Designing a nanobody against a Prunus S-protein homolog

The starting design is a nanobody that lies across the strands of an S-protein homolog from Prunus, using all three CDR loops and part of its framework. All structures and binding effects described here are computed, not measured.

Target: MRQLFYFVLFLSLAFGPRSCFGFWPGKKHFVRIKNELSTQQLNYHCESDMDDLGDRILAPHQEWEFKFRASFDTYFQCSMWYANFIVTFDVFYPSDAFMDRCGGVHCIWRTQESGIYLFHIKTGEWEKMYDWGTRT

Starting nanobody: QLQLVESGGGLVQPGGSLRLSCEASGFIYSRSLTAWYRQAPGKQRELVAFITSSGFKNYADSVKGRFTISRDNAKNTVYLQMNSLRPEDTAIYYCAKFFSIYGDYALEYWGKGTPVTVSS

A model of the two together, with the target as the first chain:
């Protein structure tokens, strides 16, 4: 009984799930991209090691969402561009710190002329994450 | 300190071809995007083509079907094959790399440029 208790506690501390509000392997995750450029359409291409989500365009105020089951090696990188501005970054990566910035399993991105923003679901706040390339 | 060195520019007649190279040295972030820009005298720098780390390629409308971007990862080199060149393609061609460091910021690095002149 005591030895089983220590074994269970040890597994919980070493190998078991901790109370973490971020990444959980095998859980369904969602990425949403919203174009909030004032007049320009957003061009974008998103991919992982396993998936190519294709060439896509969003008109102003349109959004697009995709879902997937994540693992420890699931990364989705998007390249986004309009006119001569370009940015490339991971819209999802398997990190507790990143999931905390999303505020859950939905990672919601917004593009504006001023930059690229991530929505925190629990606080309702937008955080600027990146600037457009060649803006300087 | 990432360094980018362009080469392969020069003088060519209309209808001719050139192959530009962008060789990267130093620290190279594997998930980077490499782009070719060009700037003609008195004009804004414009995006010509790019290639992602996975091999996705994009071209400006003005060069589609004439220019081809490609990559040799073993040499850390990105190429721009320019065919059917026109006087309007005359510019200084710049190689750029874009990447993001998780959680903090996007970075961009530029070469010094290689001039291309298309004239008879």
């Amino acid at each position: 009984m005591r030895q089983l208790f220590y074994f269970v506690l040890f597994l919980s501390l070493a190998f078991g799930p901790r109370s973490c509000f971020g990444f959980w392997p095998g859980k369904k995750h969602f990425v949403r991209i919203k174009n909030e450029l004032s007049t320009q359409q957003l061009n974008y291409h998103c991919e992982s090691d396993m998936d190519d989500l294709g060439d896509r365009i969003l008109a102003p105020h349109q959004e697009w969402e995709f879902k997937f089951r994540a693992s420890f090696d699931t990364y989705f990188q998007c390249s986004m561009w309009y006119a001569n501005f370009i940015v490339t970054f991971d819209v999802f990566y398997p990190s507790d710190a990143f999931m905390d910035r999303c505020g859950g399993v939905h990672c919601i991105w917004r593009t504006q002329e001023s930059g690229i923003y991530l929505f925190h679901i629990k606080t309702g706040e937008w955080e600027k994450m990146y600037d457009w390339g060649t803006r300087t | 300190q990432l360094q980018l060195v362009e080469s392969g520019g020069g003088l060519v007649q209309p209808g001719g071809s050139l192959r530009l190279s962008c060789e990267a040295s130093g620290f190279i972030y594997s998930r980077s995007l490499t782009a070719w820009y060009r700037q003609a005298p008195g004009k804004q720098r414009e995006l010509v083509a790019f290639i992602t780390s996975s091999g996705f390629k994009n071209y400006a409308d003005s060069v589609k079907g004439r220019f081809t971007i490609s990559r040799d990862n073993a040499k850390n080199t990105v190429y721009l094959q320019m065919n059917s060149l026109r006087p309007e393609d005359t510019a200084i061609y710049y190689c750029a790399k874009f990447f993001s460091i998780y959680g903090d910021y996007a970075l961009e690095y530029w070469g010094k440029g290689t001039p291309v002149t298309v004239s008879s």

Numbering runs sequentially along each chain and follows no antibody scheme. In CDR1, R31 forms a salt bridge with target D90. Binder L33, F50 and F98 gather around target I86, while CDR2 covers target W81 and hydrogen-bonds to target E47. CDR3 follows the target strand from I86 to D90 and reaches the target's C-terminal stretch, and the framework hydrogen-bonds to target N84.

1. The first mutant combines F50->L and F98->I. Both rings rest on target I86, with F50 also meeting target W81, and F98 target G133 and T134. Set against the starting design, its predicted binding is far inferior. The model cannot place it reliably. Shrinking both rings may leave target I86 poorly covered, though neither mutation can be blamed alone.

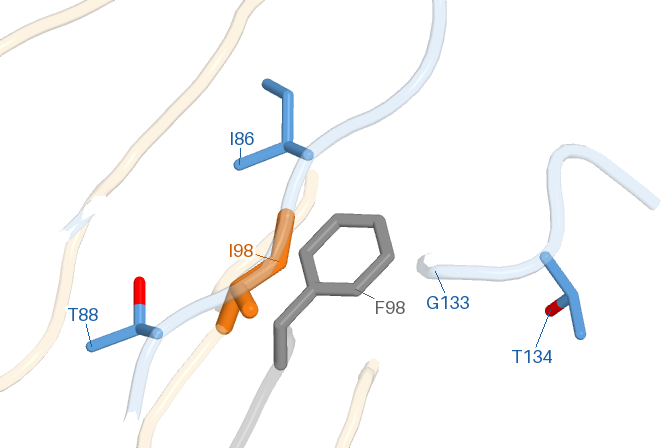
F98->I near target I86, T88, G133 and T134, with the old side chain gray, the new one orange and target residues blue. Each close-up shows one of several predicted models, with close polar atoms joined by dashes; the text counts only contacts that most of the models share.

2. Next comes S100->I, at a serine that hydrogen-bonds to the backbone of target T88 and lies against target F89 and Y130. With this mutation, the binder is expected to bind far less tightly. No dependable pose emerges. Isoleucine removes the hydroxyl and adds bulk, which CDR3, as it sits in this design, may be unable to accommodate.

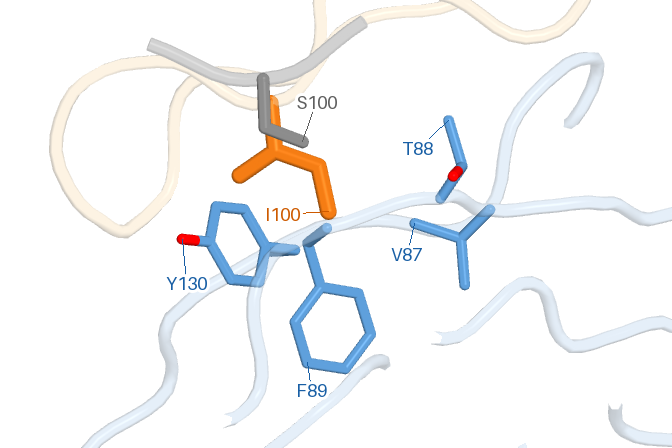
S100->I overlaid on the earlier pose, beside target V87, T88, F89 and Y130.

3. Here S100->I is joined by Y102->D and D104->F. Y102 contacts target Y75 and Y93 and hydrogen-bonds to target D90, while D104 only grazes target M129. Judged against the running best, the mutant's predicted hold is far looser. Its placement is uncertain. An aspartate near target D90 could be repelled, but S100->I already gives a large loss by itself.

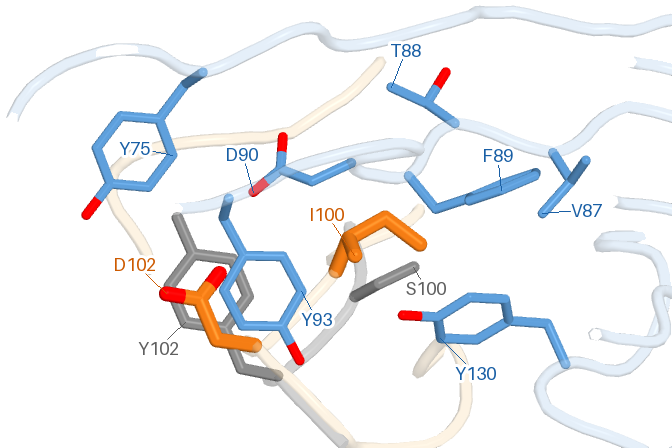
S100->I and Y102->D, with target residues including Y75, T88, D90 and Y93.

4. F98->Q puts an amide in place of the ring that rests on target I86, G133 and T134. From what the model says, this likely diminishes binding. Q98 hydrogen-bonds to the backbone of target I86 and T88 and lies along target V87 and T88, while binder Y37 gains a hydrogen bond to target T134. In this setting, the new bonds apparently do not repay the lost aromatic packing.

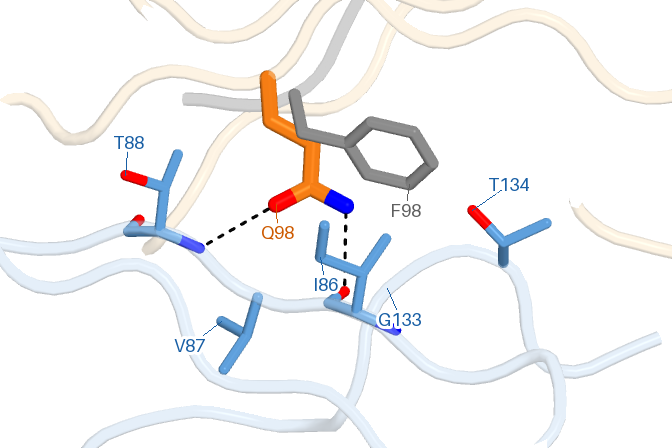
F98->Q among target I86, V87, T88, G133 and T134.

5. L33->F and N58->F enlarge a leucine touching target I86 and T88 and an asparagine lying against target W81. In this model, the pair appears to leave the nanobody far worse at binding. With no trustworthy pose, crowding by one or both rings is only a plausible guess.

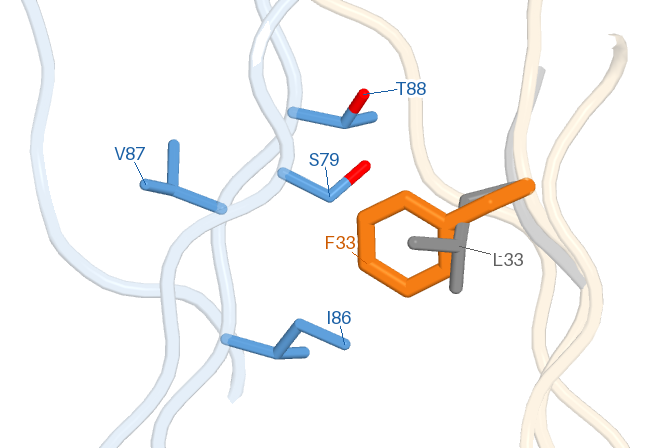
L33->F overlaid on the earlier pose, near target S79, I86, V87 and T88.

6. F56->Y adds a hydroxyl to the ring that contacts target H45, D55 and W81. Compared with the running best, the mutant's computed binding is about the same. Y56 gains a hydrogen bond to target D55 but loses contact with target W81, and the effects may cancel. The starting design remains the running best.

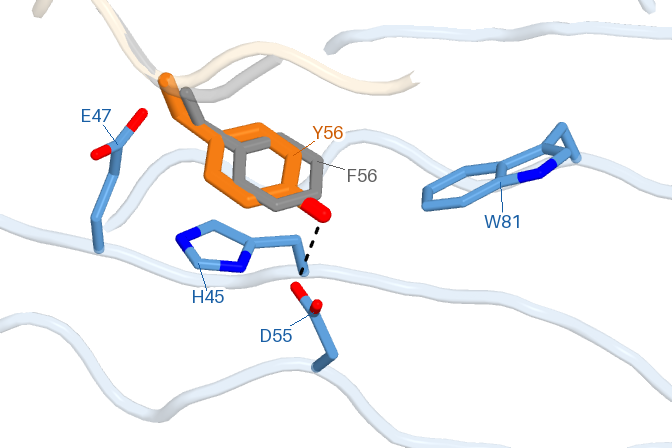
F56->Y beside target H45, E47, D55 and W81.

7. This mutant carries T52->I, F98->Q and D104->P. T52 hydrogen-bonds to target E47, F98 covers target I86, G133 and T134, and D104 brushes target M129. With these mutations, the binder is expected to bind more tightly, and it becomes the running best. The pose shifts: I52 meets target H45, Q98 hydrogen-bonds to the backbone of target I86 and T88 and to the T88 side chain, and P104 touches target Y93 while making a backbone hydrogen bond to target Y130. Binder R31 moves its salt bridge from target D90 to D49. Since F98->Q alone is unfavorable, one or both companions seem to matter, perhaps through proline shaping CDR3.

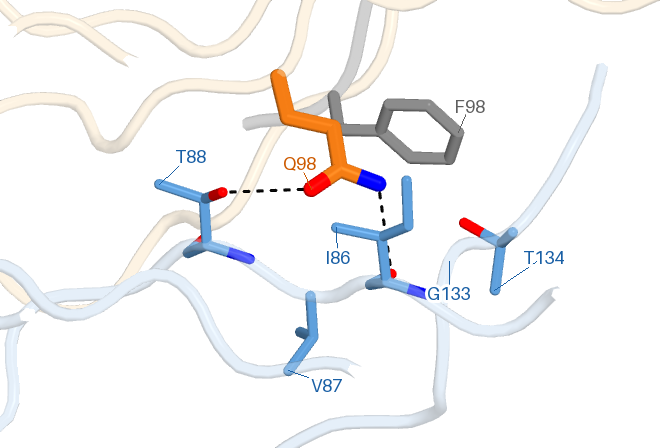
F98->Q with target I86, V87, T88, G133 and T134.

8. On that new background, Q98->P replaces the glutamine bonded to target I86 and T88. Relative to the running best, the modelled hold is much looser. The mutant finds no convincing pose. Proline cannot supply the amide's hydrogen bonds and may also distort the base of CDR3.

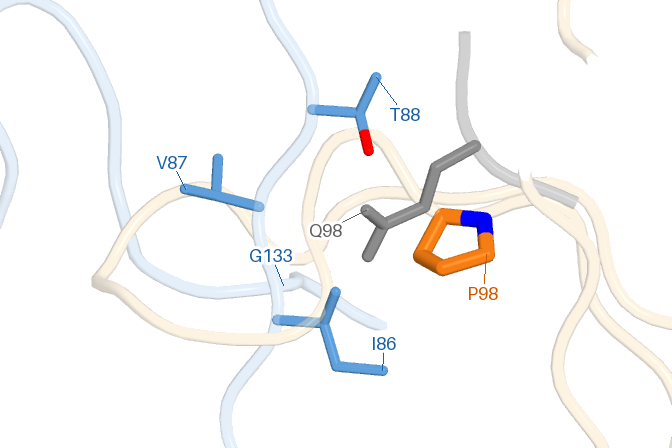
Q98->P overlaid on the earlier pose, near target I86, V87, T88 and G133.

9. R31->H, Y102->L and A106->W come together. R31 now pairs with target D49 and hydrogen-bonds to the backbone of target E47 and Y75; Y102 skims target Y75 and D90, and A106 sits against target Y130. The model says the combination likely diminishes binding greatly. It offers no reliable geometry, but histidine lacks arginine's reach and steady charge, and tryptophan may be too large for the alanine's site.

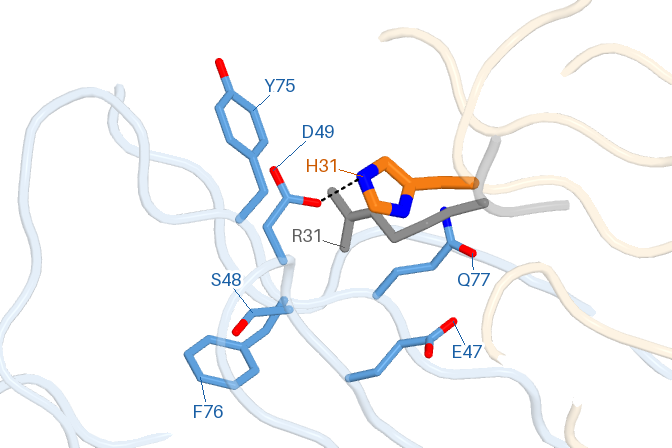
R31->H with target residues including E47, D49, Y75 and Q77.

10. The next mutations are S53->F, S54->T and P104->G. The serines hydrogen-bond to target E47 and H45, respectively, and the proline contacts target Y93 and Y130. In this model, the nanobody appears worse at binding. F53 leans on target E47 without a hydrogen bond, and T54 makes only glancing contacts. G104 forms backbone hydrogen bonds to target D90 and Y130, but binder A106 loses its contact with the latter. The missing serine bonds or a floppier CDR3 could be responsible.

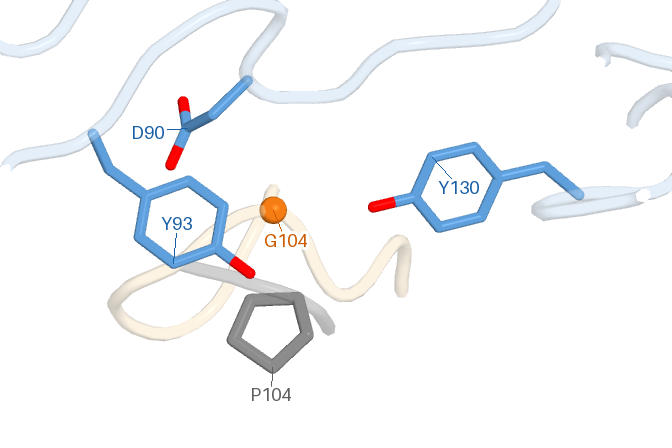
P104->G beside target D90, Y93 and Y130.

11. I52->T and Q98->F restore starting residues, and E108->D shortens an acid. I52 touches target H45, Q98 bonds to target I86 and T88, and E108 lies over target G133 and T134, hydrogen-bonding to the backbone of target R135. Set against the running best, the mutant's predicted binding is inferior. F98 returns to target I86 and G133, while T52 and D108 scarcely reach the target. Losing the hydrogen bonds of binder Q98 and E108 probably contributes.

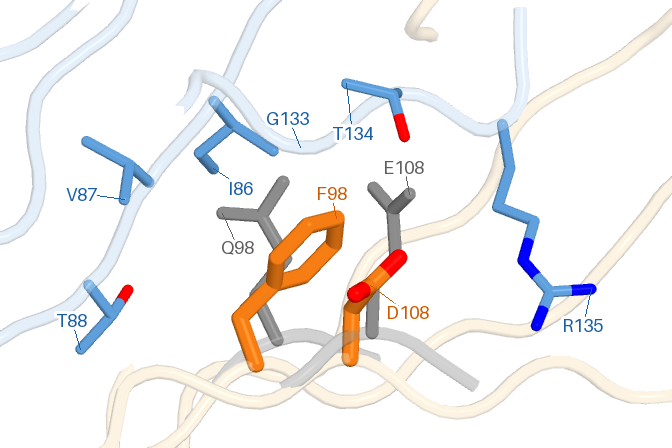
Q98->F and E108->D, with target I86 to T88 and G133 to R135.

12. This mutant has F50->V, S53->N and F99->R. F50 spans target W81 and I86, S53 hydrogen-bonds to target E47, and F99 lightly touches target Q77 and T88. With these changes, the binder is expected to bind far less tightly. Its position is unresolved. Both mutants that shrink F50 fare badly, suggesting that the ring matters, although neither isolates it.

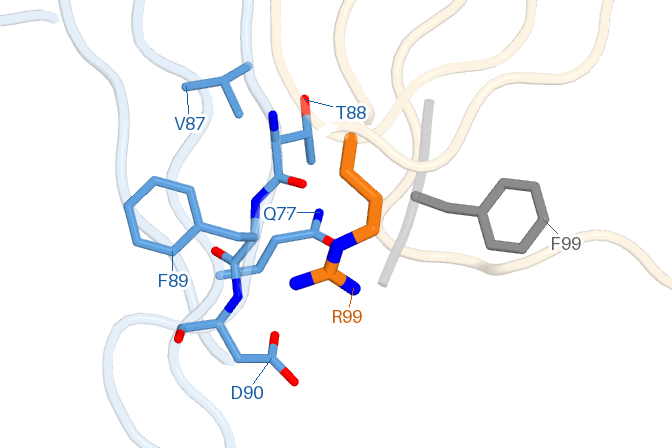
F99->R overlaid on the earlier pose, near target Q77 and V87 to D90.

13. F56->Y is tried again, now where the phenylalanine contacts target D55 and W81. Judged against the running best, the predicted hold is firmer, and the mutation is carried forward. Y56 hydrogen-bonds to target D55 and touches both target H45 and W81. The pose shifts, returning binder R31 from target D49 to D90 and restoring hydrogen bonds from binder Y37 and R45 to target N84. Adding the hydroxyl's bond without giving up ring contact may explain the difference from mutant 6.

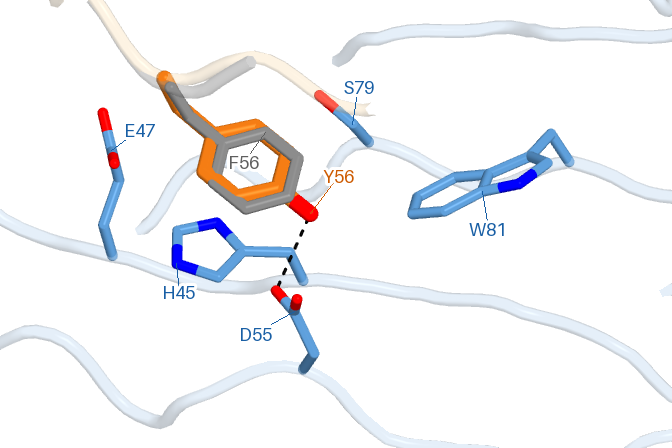
F56->Y near target H45, D55 and W81, with the old binder overlaid on the new pose.

14. R31->N, Y56->N and I101->V are next. R31 pairs with target D90, Y56 contacts target H45, D55 and W81, and the backbone of I101 hydrogen-bonds to target Y130. According to the model, binding likely falls sharply. No pose is well defined, but asparagine lacks both the arginine's charge and the tyrosine's broad face, either of which could matter.

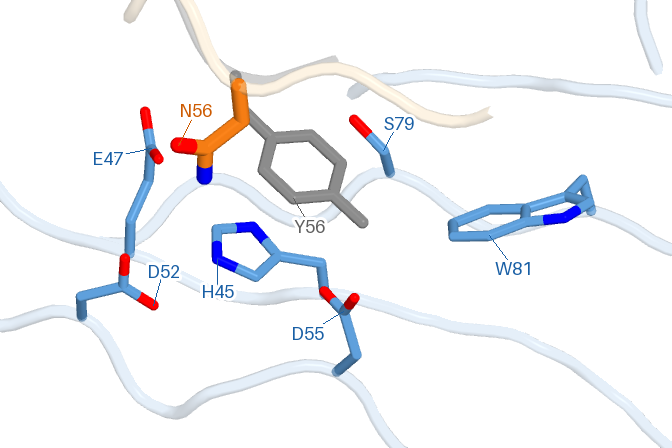
Y56->N overlaid on the earlier pose, with target residues including H45, D55 and W81.

15. S100->I returns, paired with A106->I. By now S100 only grazes target T88, F89 and Y130, and A106 has no persistent target contact. In this model, the pair appears to leave the nanobody better at binding, and both mutations are kept. I100 rests against target Q77 and T88, and I106 against target V87 and Y130. Unlike in mutant 2, the serine has no hydrogen bond to the target to lose, so extra nonpolar surface may come cheaply. The two contributions cannot be separated.

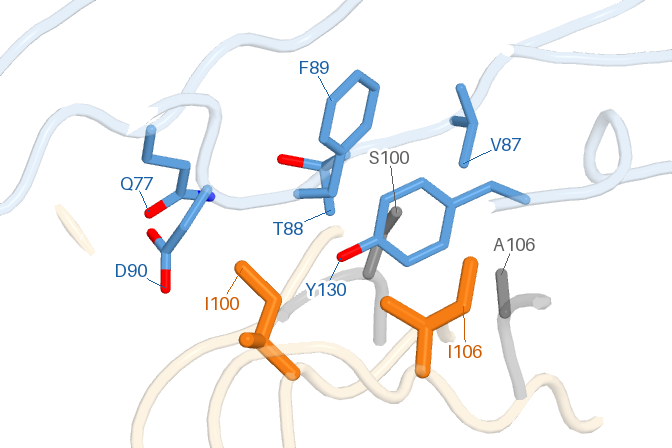
A106->I and S100->I near target Q77, V87, T88 and Y130, with the old binder overlaid on the new pose.

16. R31->F, Y56->L and I100->Y alter the arginine paired with target D90, the tyrosine against target H45 and D55, and the isoleucine on target Q77 and T88. Compared with the running best, computed binding is far inferior. The model settles on no clear arrangement. Lost polar bonds and crowding at binder position 100 are both possible causes.

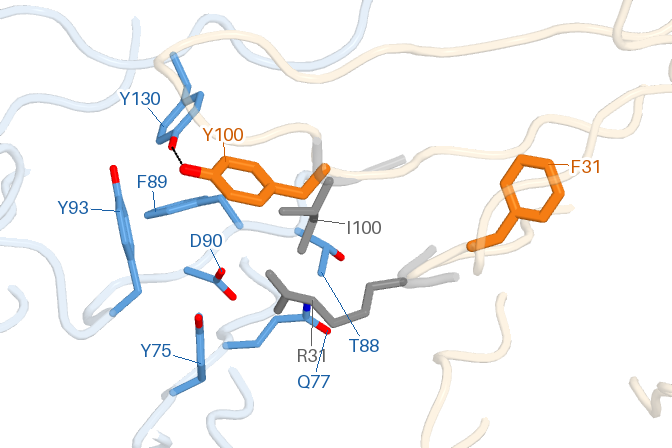
I100->Y and R31->F, with target residues including Y75, Q77, T88 and D90.

The best design overall is mutant 15, which carries T52->I, F56->Y, F98->Q, S100->I, D104->P and A106->I. It is predicted to bind far better than the start, with a confidently modelled interface.

Final nanobody: QLQLVESGGGLVQPGGSLRLSCEASGFIYSRSLTAWYRQAPGKQRELVAFIISSGYKNYADSVKGRFTISRDNAKNTVYLQMNSLRPEDTAIYYCAKQFIIYGPYILEYWGKGTPVTVSS

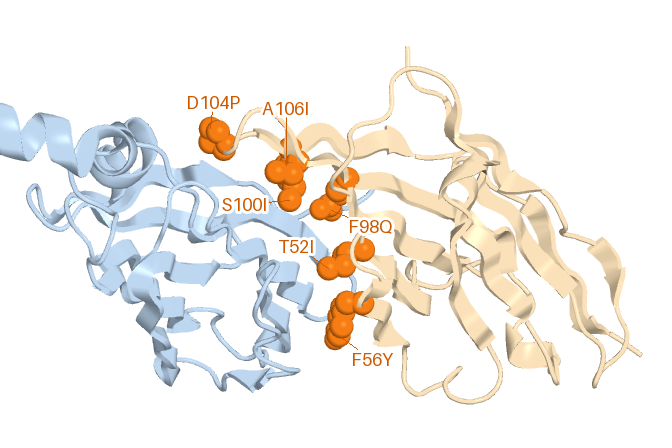
The final complex, with the target pale blue, the binder pale orange and side chains that differ from the start as orange spheres.

The predictions favor a binder that covers target W81 and I86 with nonpolar side chains and hydrogen-bonds to the exposed backbone of target I86 and T88. Binder L33 and F50 provide the cover, and Q98 provides the bonds, though glutamine is favored only in combination with other mutations. Around this center, the preferred residues are arginine at 31 for target D90, serine at 54 for target E47, tyrosine at 56 for target H45 and D55, and isoleucines at 100 and 106 for target Q77, V87, T88 and Y130. Binder R45 and L47 engage target N84 through backbone bonds, while binder E108 and W110 meet the target's C-terminal stretch. Binder I52 and P104 are not prominent final contacts, so any benefit may be indirect.

The predictions disfavor proline at binder position 98 and combinations that shrink F50, replace R31, remove the ring at 56, or put rings at 33 and 58. They also depend on background: F56->Y is neutral and S100->I strongly unfavorable in the starting design, so a side chain is best judged in the pose it will actually occupy.